# Designing a minibinder around a target tryptophan

A tryptophan near the start of a helix is the landmark of this site, with polar side chains on one side and a hydrophobic patch of strands and loops on the other. The target is 2-amino-4-hydroxy-6-hydroxymethyldihydropteridine diphosphokinase from Chloroflexota, and the binder has 83 residues. All structures and outcomes here come from computation, not from measurement.

Target sequence: MSLSTEVYVSIGSNVGDRLLNLKSAGSALKNISKSVEFSDVYISTARGFITQPEFFNAACKLTTILSPWNFLDQIRTIEKNHGRYRIFPNAPRSIDIDLILWGGFSVKTSVLEIPHPRFRERAFVLLPLMDLNPFAVDPITKNRIRDFLGEIGDGNRTESIGQFPL

Starting binder: DDKFERISDRVFKLVDADGDNFLDREEFYYLAIPFVLDAKVERKQQGLPEPTEEELIKRIRSFLANEEKREMMIQFVKHILKQ

Each variant is made from, and compared with, the best design so far, called the parent sequence. Substitutions are always in the binder.

## The two flanks of target W69

Variant 1 is E68T/M72N, in binder helix 4. E68 touches target T109 and hydrogen-bonds to S110, while M72 lies against target W69, V107, V111 and L112. Is the target predicted to be held more firmly?

Result: No, far less firmly, and no reliable complex emerges. A polar asparagine probably suits the hydrophobic patch poorly, and threonine may not reach S110, but the two effects cannot be separated.

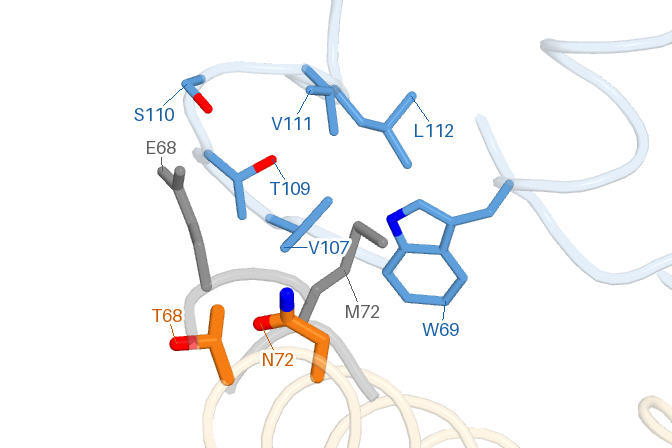
Binder M72N and E68T beside target W69, V107 and T109 to L112, with old side chains in gray, new ones in orange and target residues in blue. Dashes in these pictures mark polar contacts in a single prediction; the discussion ignores those that don't recur across predictions.

Variant 2 is D38Q/F63M. D38, in helix 2, hydrogen-bonds to the backbone and side chain of target S67 and touches N70. F63, in helix 3, rests on target W69. Does predicted binding go down?

Result: Yes, steeply, leaving the binder's placement uncertain. Glutamine is longer than aspartate and uncharged, so it may miss the S67 bonds, though the lost aromatic ring could also matter.

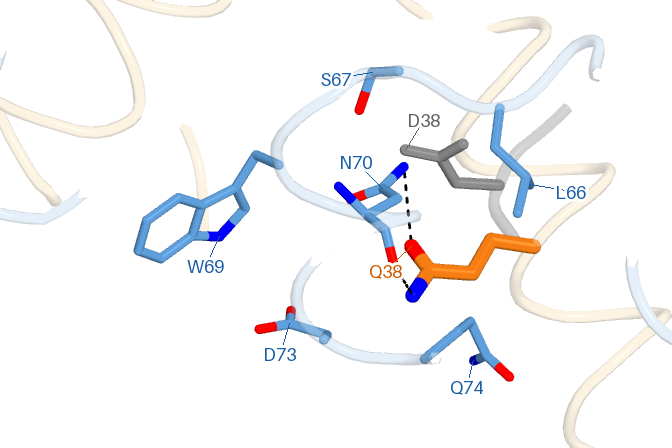
Binder D38Q with target L66, S67, W69, N70, D73 and Q74.

Variant 3 is F35M, at a helix 2 position with no steady target contact. Is there a predicted binding penalty?

Result: Yes, a penalty, and the model settles on no dependable arrangement. The contacts do not explain this; the ring may support the binder's own fold.

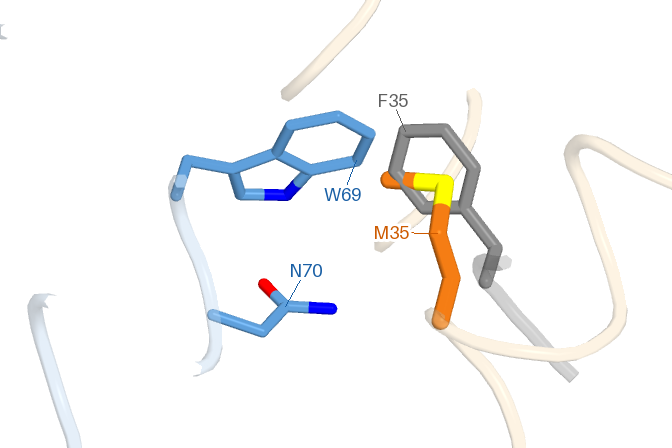
Binder F35M near target W69 and N70.

Variant 4 is L37F, also in helix 2, where the leucine meets target loop residue I65. Does it gain or lose predicted affinity?

Result: It loses a great deal and has no trustworthy docked position. A rigid ring may be too bulky here.

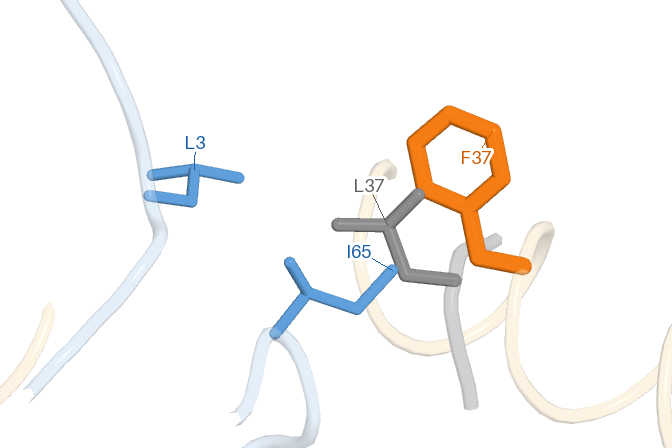
Binder L37F with target L3 and I65.

Variant 5 is M72E/F76M/H79L, along helix 4. M72 covers the hydrophobic patch, F76 touches target P68, W69 and F105, and H79 touches target G104 and F105. Is it predicted to be a stronger binder?

Result: No, much weaker, with no well-defined complex. Burying a charge at position 72 is a plausible cause, but two rings disappear at the same time.

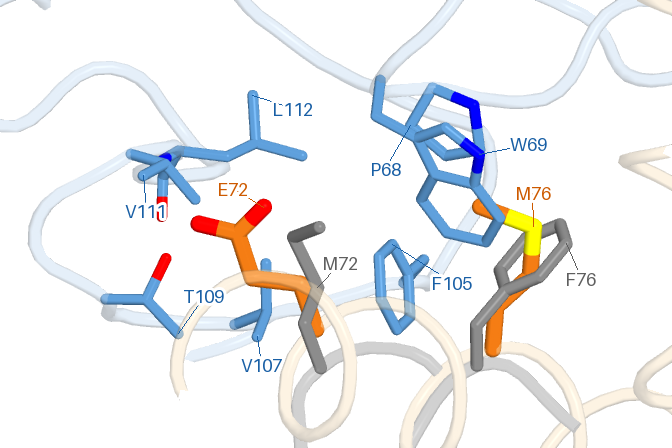
Binder M72E and F76M, laid onto the parent's pose, with target residues including P68, W69, F105 and V107.

## The target helix and its neighbouring loops

Variant 6 is E42R, in helix 2, replacing a glutamate that hydrogen-bonds to target N70. Does the model show a firmer hold?

Result: No, about as firm, so the parent sequence stays. Arginine forms a salt bridge with target D73, hydrogen-bonds to T77 and touches Q74. However, the N70 bond goes, as do a bond from binder D38 to target S67 and one from binder Q45 to target Q74. Gains and losses appear to cancel.

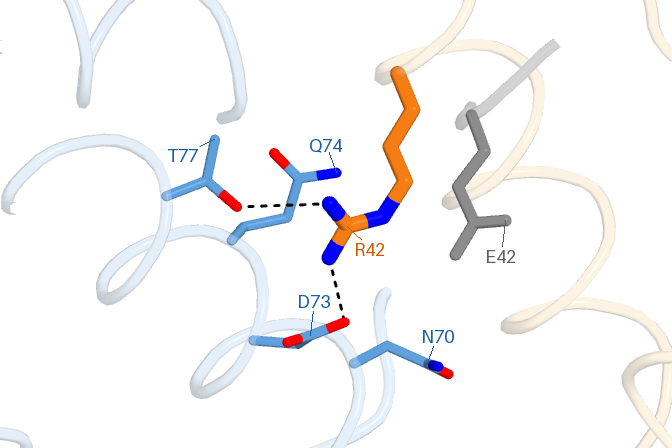
Binder E42R with target N70, D73, Q74 and T77.

Variant 7 is D38S/F63Y/H79V. The original residues contact target S67 and N70, W69, and G104 and F105, respectively. Does computed binding fall?

Result: Yes, sharply, and the binder cannot be placed with confidence. Serine may be too short to reproduce aspartate's bonds, although either of the other substitutions could contribute.

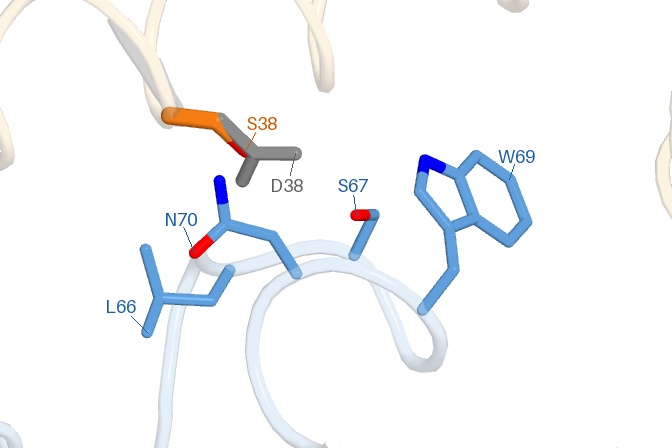
Binder D38S, laid onto the parent's pose, with target L66, S67, W69 and N70.

Variant 8 is M72L, changing only the methionine against target W69, V107, V111 and L112. Does it carry a predicted penalty?

Result: None; it brings a large bonus and becomes the parent sequence. Leucine touches the same residues, so the gain probably reflects a better fit by a less flexible hydrophobic side chain. Elsewhere, binder P34, V41 and Q75 pick up target W69, I65 and V107, respectively, while I33, L37 and Q45 lose contacts.

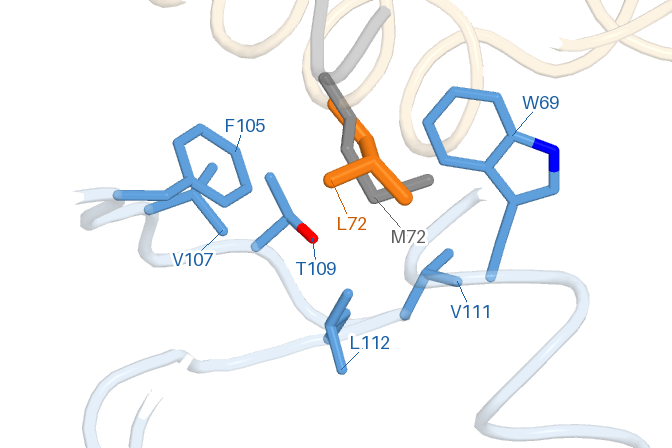
Binder M72L with target W69, F105, V107, T109, V111 and L112.

Variant 9 is F35A/M73E. In the new parent, F35 only grazes target W69, while M73, in helix 4, sits against it. Is affinity expected to rise or fall?

Result: It falls a long way, with no reliable bound structure. A carboxylate is probably a poor neighbour for the tryptophan ring, and removing F35 may add to the cost, as variant 3 suggests.

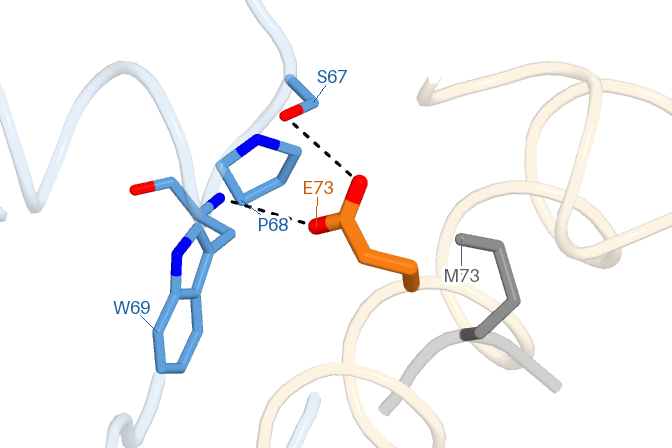
Binder M73E with target S67, P68 and W69.

## Around target I65, S67 and F105

Variant 10 is V41I/F76Y. V41, in helix 2, touches target I65 and L66, and F76 touches target P68, W69 and F105. Is this a stronger binder in the prediction?

Result: No, it is weaker. Both positions keep their partners, and the tyrosine even adds a hydrogen bond to target W102. The contacts offer no explanation, though isoleucine might crowd the loop.

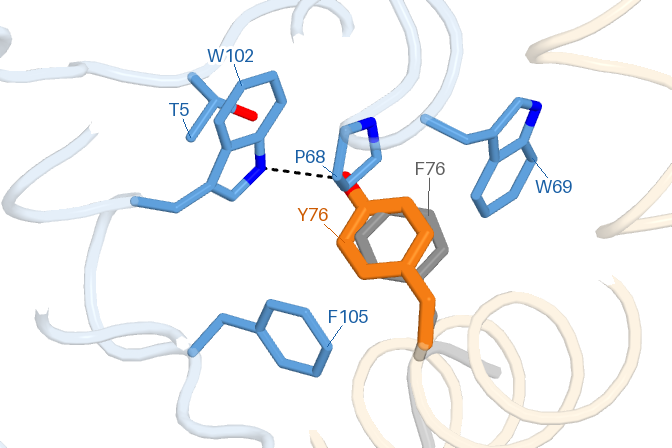
Binder F76Y with target T5, P68, W69, W102 and F105.

Variant 11 is P34A, replacing a helix 2 proline that touches target W69. Is the modelled grip firmer?

Result: Yes, firmer, and P34A is carried forward. Alanine keeps the W69 contact, binder Q45 regains its bond to target Q74, and binder L72 reaches target F105. Restoring the backbone hydrogen-bond donor that proline lacks may let the helix sit better.

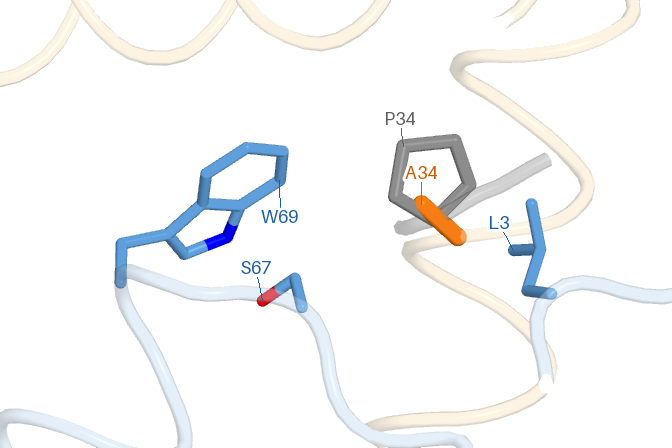
Binder P34A with target L3, S67 and W69.

Variant 12 is L37V/F76Y. L37 now touches target L3, and F76 still meets target P68, W69 and F105. Does predicted binding drop?

Result: No, it goes up, and both substitutions join the parent sequence. Valine contacts target S2 and I65, while tyrosine keeps the phenylalanine's partners without bonding to W102. A smaller residue at 37 may fit better, consistent with variant 4. Because F76Y appears in both a loss and a gain, its own effect is unresolved.

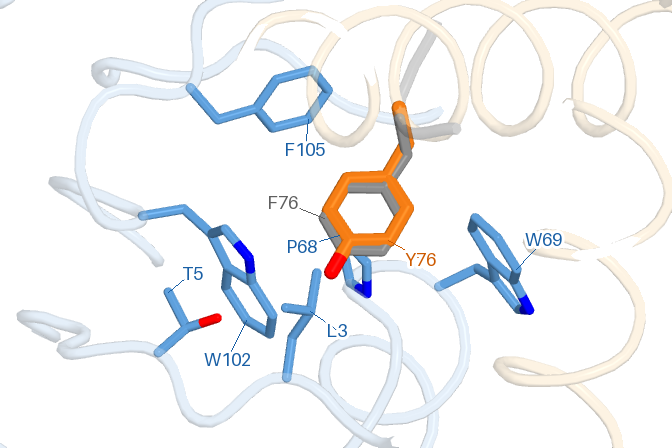
Binder F76Y with target L3, T5, P68, W69, W102 and F105.

Variant 13 is D38E, lengthening the residue that hydrogen-bonds to target S67 and touches N70. Does the model impose a penalty?

Result: Yes, a large one. Glutamate still touches N70 but loses its S67 bonds, and binder E42 loses its bond to N70. New links from binder K69 to target D73 and from binder Y76 to target W102 do not compensate. Since the charge is unchanged, aspartate's exact reach seems to matter, which also fits variants 2 and 7.

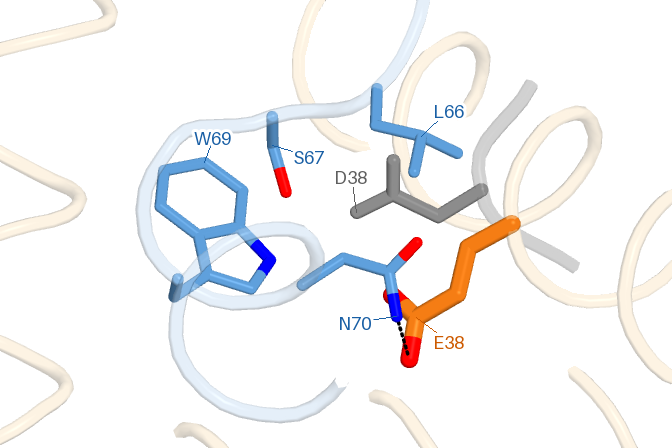
Binder D38E with target L66, S67, W69 and N70.

Variant 14 is E42D/F63H/H79Y. E42 hydrogen-bonds to target N70, F63 rests on target W69, and H79 now touches only target F105. Is predicted affinity gained or lost?

Result: It is gained, and all three substitutions are kept. D42 bonds to both N70 and Q74, H63 only brushes W69, and Y79 lies against G104 and F105 while bonding to the G104 backbone. The added contacts may outweigh the reduced one, but no single substitution can take the credit.

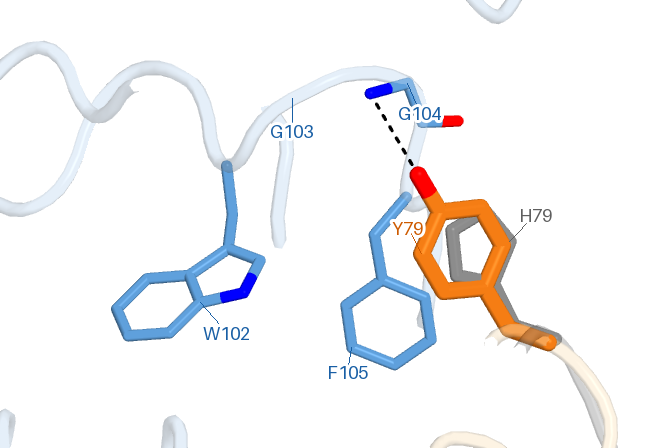
Binder H79Y with target W102, G103, G104 and F105.

Variant 15 is Y79F, removing the hydroxyl from the ring that touches target G104 and F105 and bonds to the G104 backbone. Is it predicted to bind more strongly?

Result: No, about as well, so Y79 stays. Phenylalanine keeps the ring contacts without the hydrogen bond, suggesting that the bond adds little.

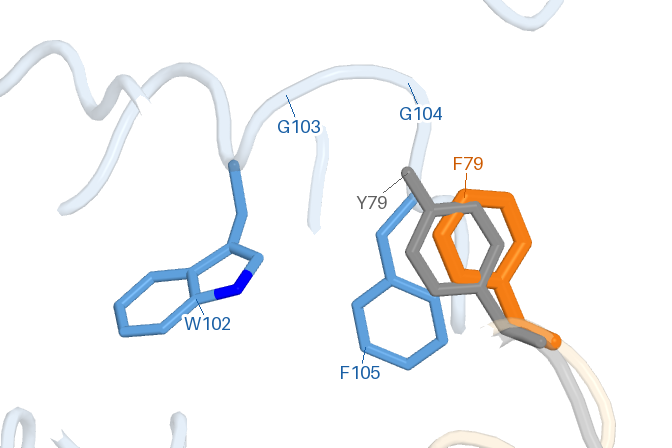
Binder Y79F with target W102, G103, G104 and F105.

## The whole interface

The best design is variant 14, carrying P34A/L37V/E42D/F63H/M72L/F76Y/H79Y relative to the start. It is predicted to bind far better than the starting binder, with a confidently modelled interface.

Final binder: DDKFERISDRVFKLVDADGDNFLDREEFYYLAIAFVVDAKVDRKQQGLPEPTEEELIKRIRSHLANEEKRELMIQYVKYILKQ

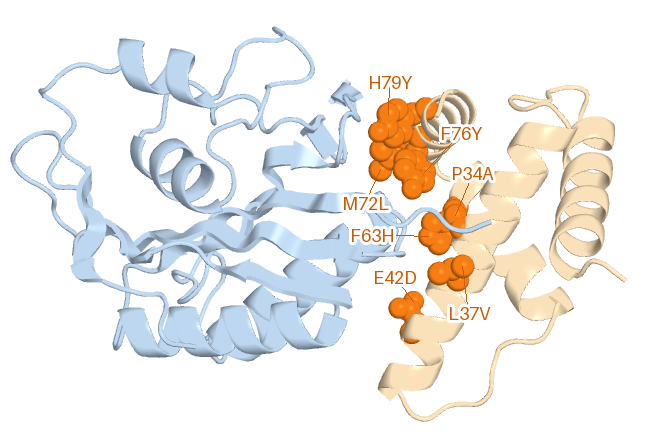
The final complex, with the target in pale blue, the binder in pale orange and side chains that differ from the start as orange spheres.

The predictions favor a largely hydrophobic collar around target W69, formed by binder L31, A34, F35, L72, M73 and Y76. The clearest preferences are leucine over methionine at 72, facing the patch around target V107, and alanine over proline at 34. Aromatic rings at 76 and 79 cover target F105, and the hydroxyl at 79 appears optional.

On the polar flank, they favor aspartate at 38 for target S67, with D42 bonding to target N70 and Q74, and Q45 to Q74. The best design has valines at 37 and 41 against target I65 and L66.

They argue against replacing D38 or F35 and against a bulky ring at 37. Polar or charged residues at 72 and 73 also look risky, although those were tried only in combinations. An extra hydrogen bond or salt bridge does not by itself raise predicted affinity, particularly when the bonds to target S67 are disturbed.